Our target is an addiction module toxin from the Patescibacteria group.

Target sequence: MYSIIRTKAFERSYKRLKQSGMKEQVIDSLKNVIDTLASGKTLASNHRDHKLTGYFSEYRECHVRPNLLLVYQIDHGNLILILVDIGSHPYLFG

Starting nanobody, numbered sequentially along the chain: QVQLVESGGGLVRTGGSLRLSCAASGSIFHIAATKWYRQAPGLQREWIATIFSSGRTEYASSVEGRFTGSRENEETVYLYLNNLEPEDTAVYYCEVITLRGGASYWGQGTQVTVSS

Every structure and every verdict on binding here comes from computation, not measurement.

Introducing F52V, R100M and G101D into the binder sharply decreases its predicted affinity. Originally, Phe52 in CDR2 and Arg100 in CDR3 only graze the target, while Gly101 makes a backbone hydrogen bond with the target's Phe93. The mutant has no reliable pose, so we cannot see which change does the harm.

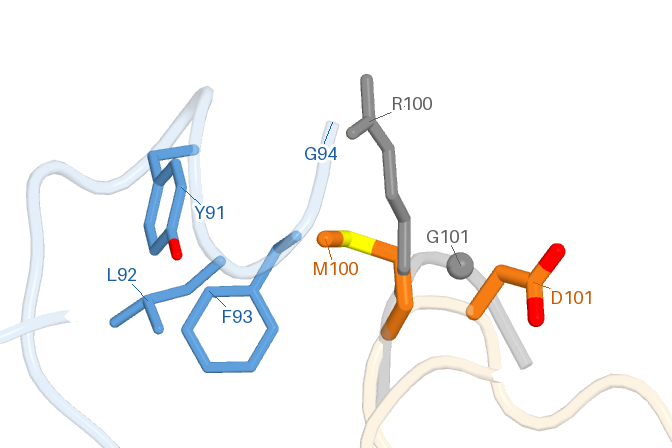
R100M and G101D near the target's Tyr91, Leu92, Phe93 and Gly94, with old side chains gray, new ones orange and target residues blue. Dashes in these pictures mark polar contacts in a single prediction; the text follows the consensus of the predictions, so the two can differ.

Once F52K, S54K and T98F are adopted, the binder is predicted to bind more tightly. In CDR2, position 54 trades a hydrogen bond to the target's Glu58 for packing against Gln73 and Ile82, plausibly thanks to lysine's reach. Lys52 and CDR3's Phe98 remain marginal contacts. On the target's Tyr55, the binder gains packing from Ala33 and loses a hydrogen bond from Lys35. We keep all three mutations.

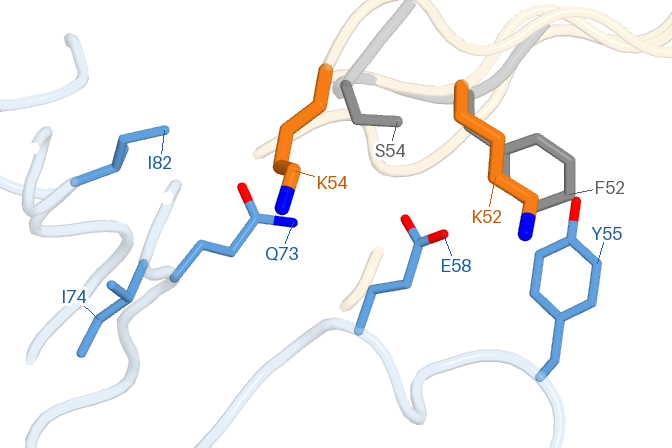
S54K and F52K with the target's Tyr55, Glu58, Gln73, Ile74 and Ile82.

The binder bearing A32G, T50L and S53D is expected to stick far worse than the best design so far. Leu50 now packs against the target's Tyr55, and Asp53 retains serine's hydrogen bond to Tyr59. But Ala32 in CDR1 nestles against the target's Phe56 and Tyr59, and glycine gives up that packing. The missing methyl group may matter.

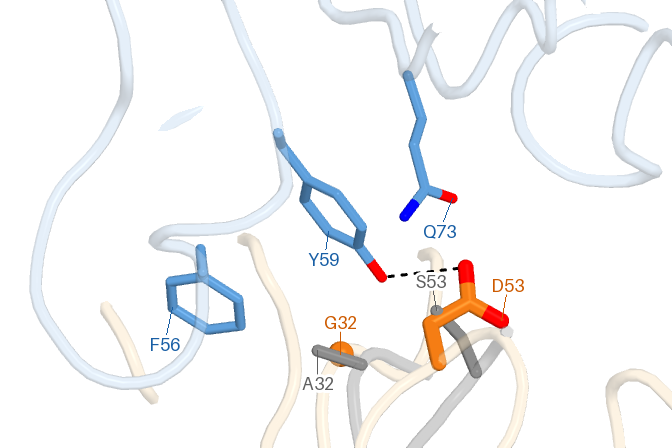
S53D and A32G with the target's Phe56, Tyr59 and Gln73.

Judged against the best design so far, the mutant with I28M, A32R and R56K has a looser modelled hold. Met28 only brushes the target's Arg12, where isoleucine packs, and Lys56 loses a faint contact with Glu58. Arg32 still lies against the target's Phe56 and Tyr59, but the binder's Ala33 and Ile97 stop packing on Tyr55. Perhaps the long side chain crowds its neighbours.

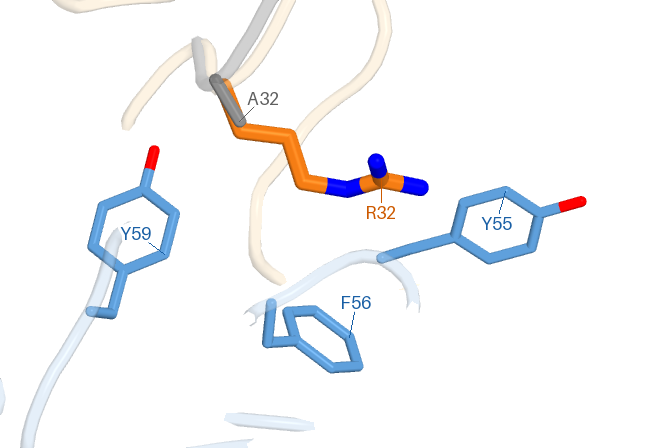
A32R with the target's Tyr55, Phe56 and Tyr59.

Introducing A33G and K52R leaves predicted affinity about unchanged. Gly33 gives up alanine's packing on the target's Tyr55, while Arg52 packs against that residue and hydrogen-bonds to its backbone. Gain and loss may cancel, and we keep neither mutation.

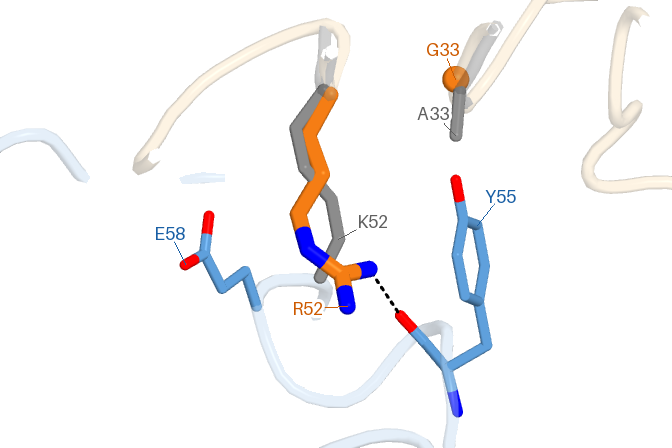
K52R and A33G with the target's Tyr55 and Glu58.

With F29W, T50V and R100L adopted, the binder is predicted to bind much more loosely. Trp29 packs on the target's Tyr91 as phenylalanine does, and Val50 loses only a glancing contact. The clearer loss is in CDR3. In the best design so far, Arg100 hydrogen-bonds to the target's Tyr91 backbone and packs on Leu92 and Phe93. Leucine, with no polar tip, keeps only Leu92.

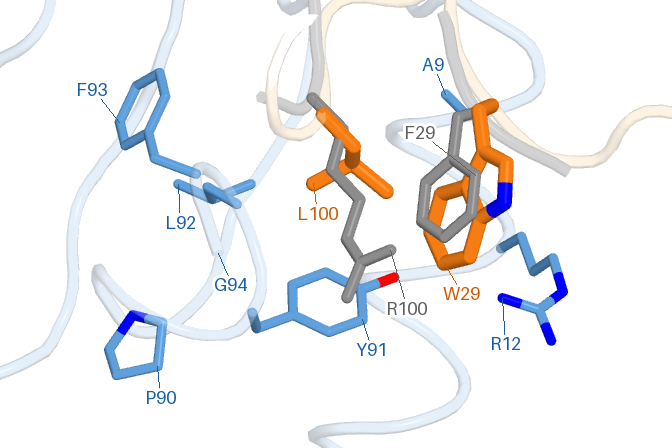
R100L and F29W with the target's Arg12 and its Pro90 to Gly94 stretch.

The binder bearing I28E and F98W should, by prediction, stick far worse than the best design so far. Glu28 replaces packing on the target's Arg12 with a backbone hydrogen bond, but forms no salt bridge. Trp98, like phenylalanine, hardly reaches the target's Phe56. These contacts do not explain so large a drop.

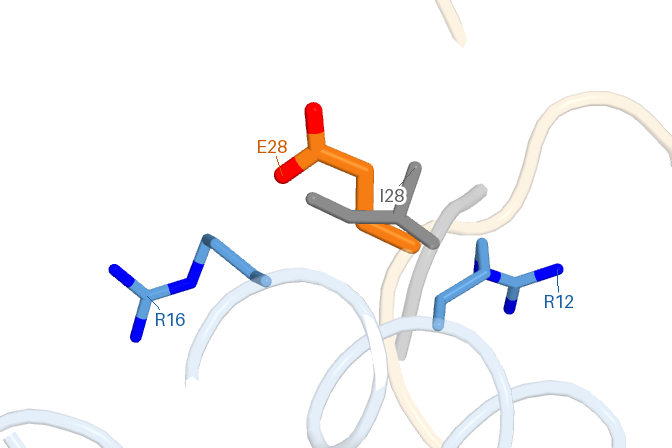
I28E with the target's Arg12 and Arg16.

For S53A, L99V and R100Q together, the computed hold is far looser. Alanine lacks the hydroxyl that Ser53 offers the target's Tyr59. Valine is shorter than Leu99, which lies against the target's Phe56, Tyr59 and Val71, and glutamine removes Arg100's charge. No dependable pose emerges to separate these effects.

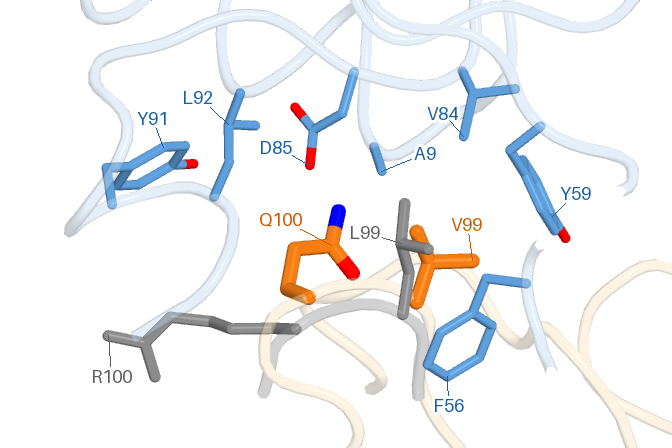
R100Q and L99V laid onto the earlier pose, with target residues including Phe56, Tyr59, Tyr91 and Leu92.

Introducing I28D and F29G into CDR1 increases predicted affinity. Asp28 still packs on the target's Arg12 and adds a salt bridge to Arg16, while Gly29 gives up packing on Tyr91. Elsewhere, the binder's Arg100 now reaches the target's Ser13 and Asp85, and Lys52 pairs with Glu58. Removing the bulky ring may let Arg100 settle, though neither mutation is tested alone. Both carry forward.

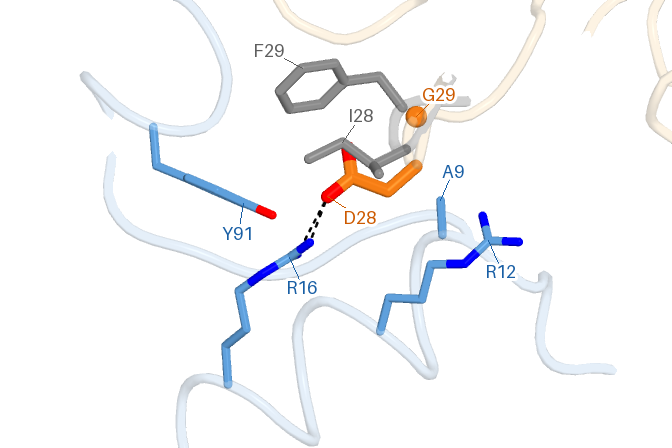
I28D and F29G with the target's Ala9, Arg12, Arg16 and Tyr91.

Once K54Y, L99M and R100N are adopted, modelled binding is much looser. Tyr54 and Met99 keep their predecessors' packing and add the target's Thr7 and Phe93, respectively. Asn100, however, loses arginine's salt bridge to the target's Asp85 and its hydrogen bonds to Ser13 and Tyr91. Extra packing apparently cannot replace that polar network.

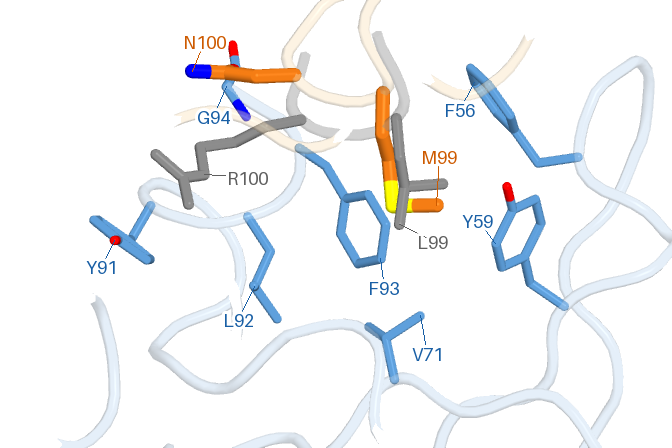
L99M and R100N with target residues including Phe56, Val71, Tyr91 and Phe93.

The binder bearing A33G and G101R is expected to stick about as well as the best design so far. Arg101 retains the backbone hydrogen bond to the target's Leu92, adds a bond to Tyr91's backbone, and packs on Phe93 and Gly94. Against that, Gly33 loses packing on the target's Tyr55, and Lys52 shifts from Glu58 to Tyr55. We set this mutant aside.

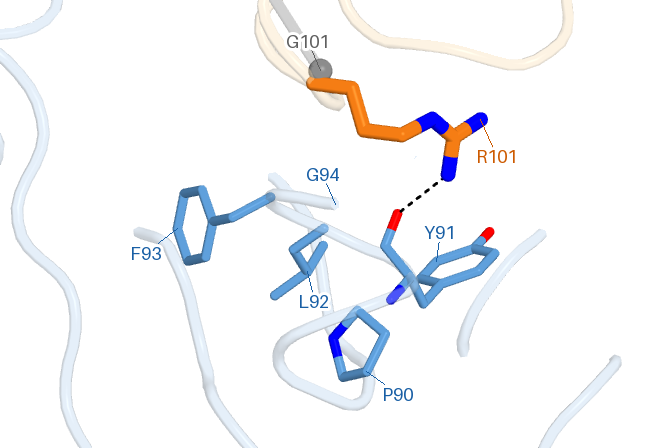
G101R with the target's Pro90, Tyr91, Leu92, Phe93 and Gly94.

Judged against the best design so far, the mutant with I31P, A33V and G101T has a looser predicted hold. Val33 and Thr101 preserve the existing contacts with the target's Tyr55 and Leu92, while Pro31 loses a faint one with Tyr59. In CDR2, Lys52 lets go of the target's Glu58 and Lys54 of Ile82, so the cost may be indirect.

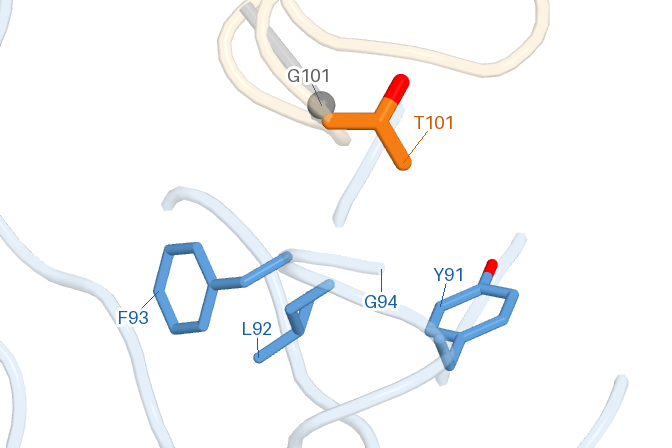
G101T with the target's Tyr91, Leu92, Phe93 and Gly94.

Introducing G29E, H30I and L99V greatly decreases computed affinity. Gly29 is peripheral, but His30 hydrogen-bonds to the target's Tyr59 and packs on Tyr59 and Val84. Isoleucine's side chain cannot make that bond, and valine again shortens position 99. With no trustworthy pose, these remain only suspects.

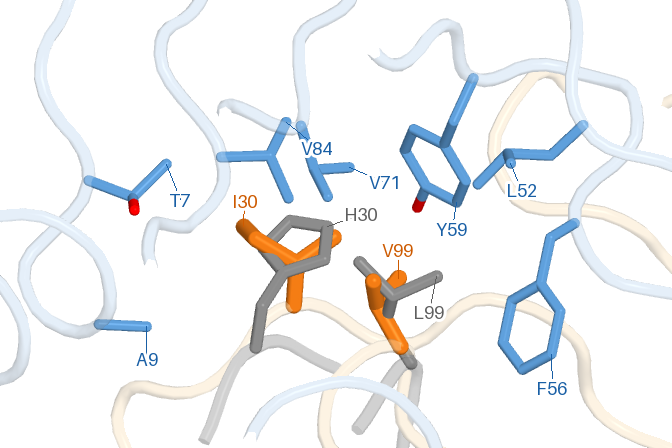
L99V and H30I with target residues including Phe56, Tyr59, Val71 and Val84.

With S27Q, A32W and R100Y adopted, the binder is predicted to bind far more loosely. The pose itself changes. Trp32 leaves the target's Phe56 and Tyr59 for its Asp28 and Lys31, Tyr100 lands around the target's Arg6, Phe10 and Glu11, and Gln27 makes no lasting contact. The original site may not accommodate these rings.

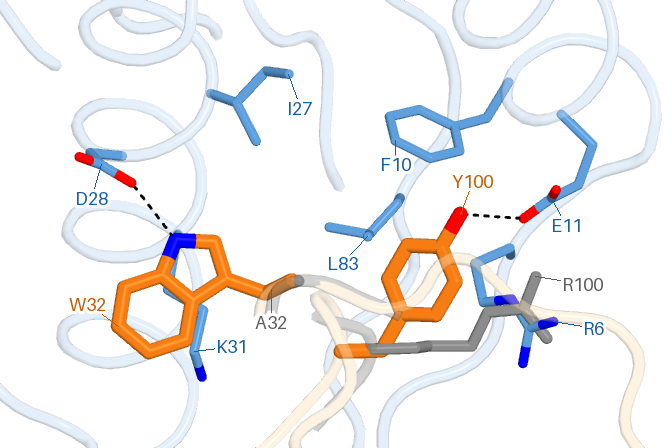
R100Y and A32W, with the old binder laid onto the new pose, near target residues including Arg6, Phe10, Asp28 and Lys31.

The binder bearing D28M, F98W and R100M is modelled as sticking far worse than the best design so far. Two charged partners become neutral. Met28 loses the salt bridge to the target's Arg16, and Met100 loses the one to Asp85, along with arginine's hydrogen bonds. Trp98 stays at the margin. The missing polar contacts are a likely cause.

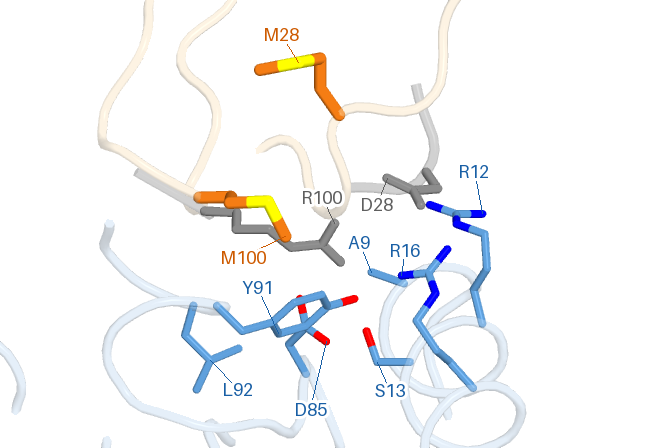
R100M and D28M with target residues including Arg12, Ser13, Arg16 and Asp85.

For D28G, I97F and R100N, the expected hold is far looser. The same two charges disappear, and a ring replaces Ile97, which fits against the target's Tyr55 and Phe56. No convincing pose is found, so we cannot judge that ring separately.

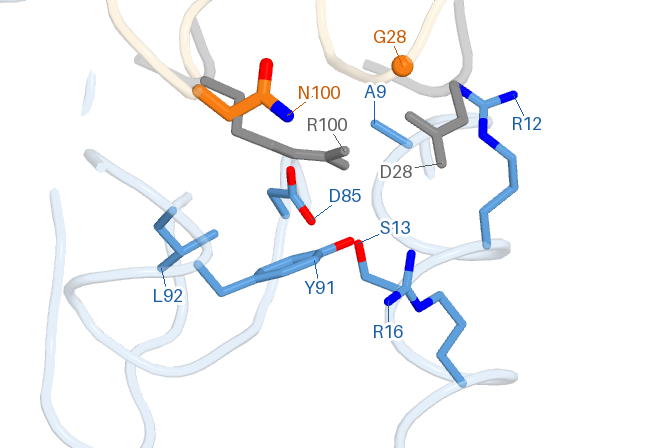
R100N and D28G with target residues including Arg12, Arg16, Asp85 and Tyr91.

Introducing K52R, F98V and G101R increases predicted affinity. Arg52 exchanges a salt bridge with the target's Glu58 for packing on Tyr55. Arg101 keeps the backbone bond to the target's Leu92 and adds packing on Phe93 and Gly94. Val98 remains peripheral, and the binder's Asp28 gains a salt bridge to the target's Arg12. Each arginine earlier gave a draw alongside A33G, so retaining Ala33 may help, although F98V could also contribute. We keep all three.

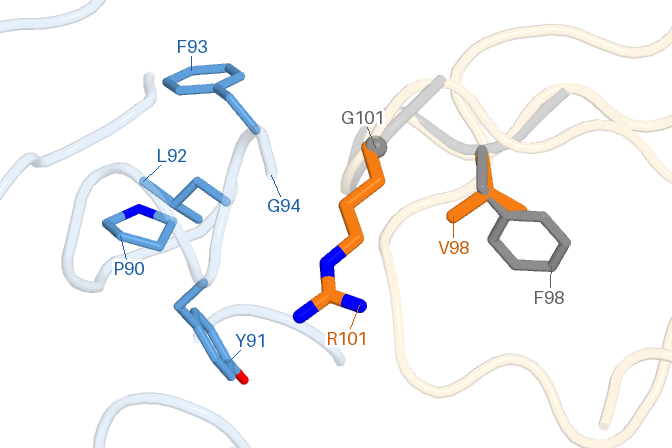
G101R and F98V with the target's Pro90, Tyr91, Leu92, Phe93 and Gly94.

Once R52K, L99F and R100N are adopted, computed binding is much looser. Phe99 reaches more of the target than leucine, adding Leu52, Phe56 and Phe93. But Lys52 loses packing on the target's Tyr55, Asn100 keeps only Leu92, and the binder's Asp28 loses both salt bridges. Again, broader hydrophobic contact does not seem to offset the polar losses.

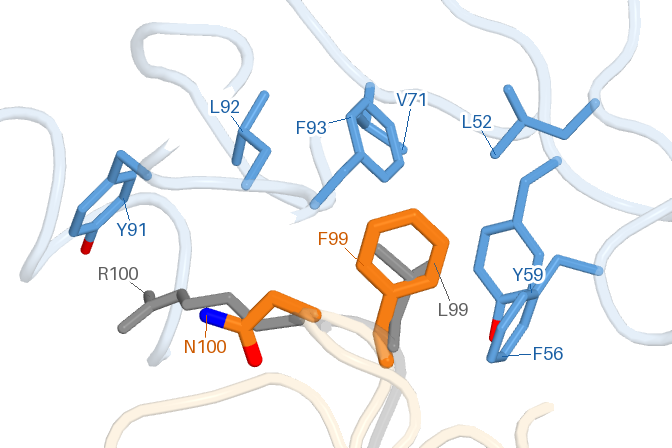
L99F and R100N with target residues including Leu52, Phe56, Tyr91 and Phe93.

The binder bearing A32K, K35R and R52T is predicted to stick far worse than the best design so far. Lysine puts length and charge where Ala32 meets the target's Phe56 and Tyr59. Threonine shortens position 52, which packs on Tyr55, and Arg35 replaces a residue that only skims that tyrosine. Without a credible pose, the cause stays open.

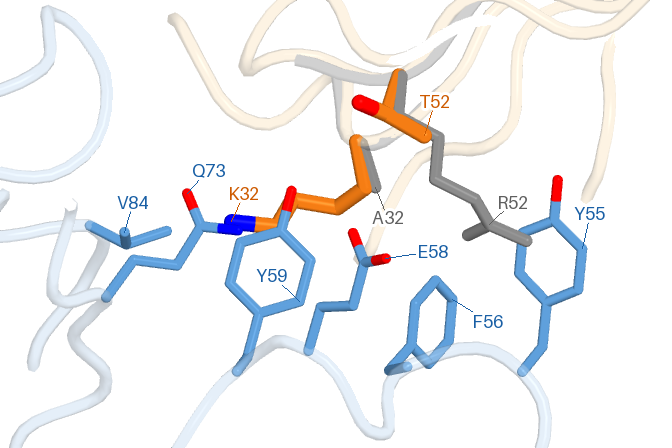
A32K and R52T laid onto the earlier pose, with target residues including Tyr55, Phe56, Glu58 and Tyr59.

The best design overall carries I28D, F29G, F52R, S54K, T98V and G101R. It has a confidently modelled interface and is predicted to bind far better than the starting nanobody.

Final sequence: QVQLVESGGGLVRTGGSLRLSCAASGSDGHIAATKWYRQAPGLQREWIATIRSKGRTEYASSVEGRFTGSRENEETVYLYLNNLEPEDTAVYYCEVIVLRRGASYWGQGTQVTVSS

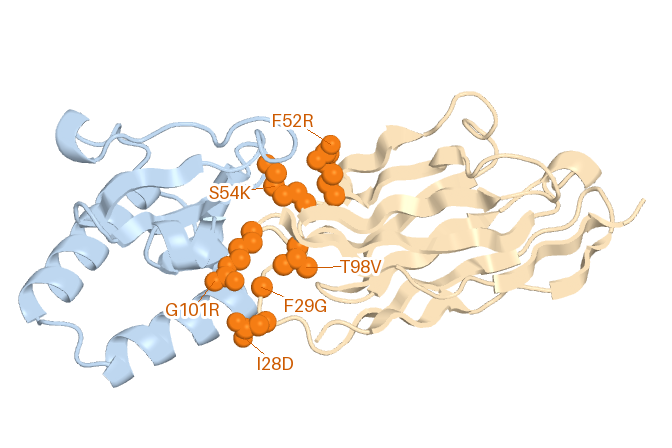
The whole final complex, with the target pale blue, the binder pale orange and side chains that differ from the start as orange spheres.

So what does this target want? Since mutations always come in groups, each preference is an inference. Against the target's aromatic patch of Tyr55, Phe56 and Tyr59, the predictions favor compact binder side chains, Ala32, Ala33 and Ile97, with Leu99 reaching Val71 and Arg52 lying along Tyr55. The binder's His30 and Ser53 supply hydrogen bonds to Tyr59.

Around that patch, they favor matched charges. The binder's Arg100 meets the target's Asp85, Ser13 and Tyr91, and its Asp28, beside a small Gly29, meets Arg12 and Arg16. The binder's Arg56 pairs with the target's Glu58, and framework Glu75 with Lys8. Long side chains suit the edges, with binder Lys54 against the target's Gln73 and Ile82, and binder Arg101 against Phe93 and Gly94.

Above all, the predictions disfavor replacing the binder's Arg100, since every mutant that does so fares far worse. They also argue against changing Ala32 or Leu99, neutralizing Asp28, putting tryptophan at position 98, or trading polar contacts for extra hydrophobic bulk.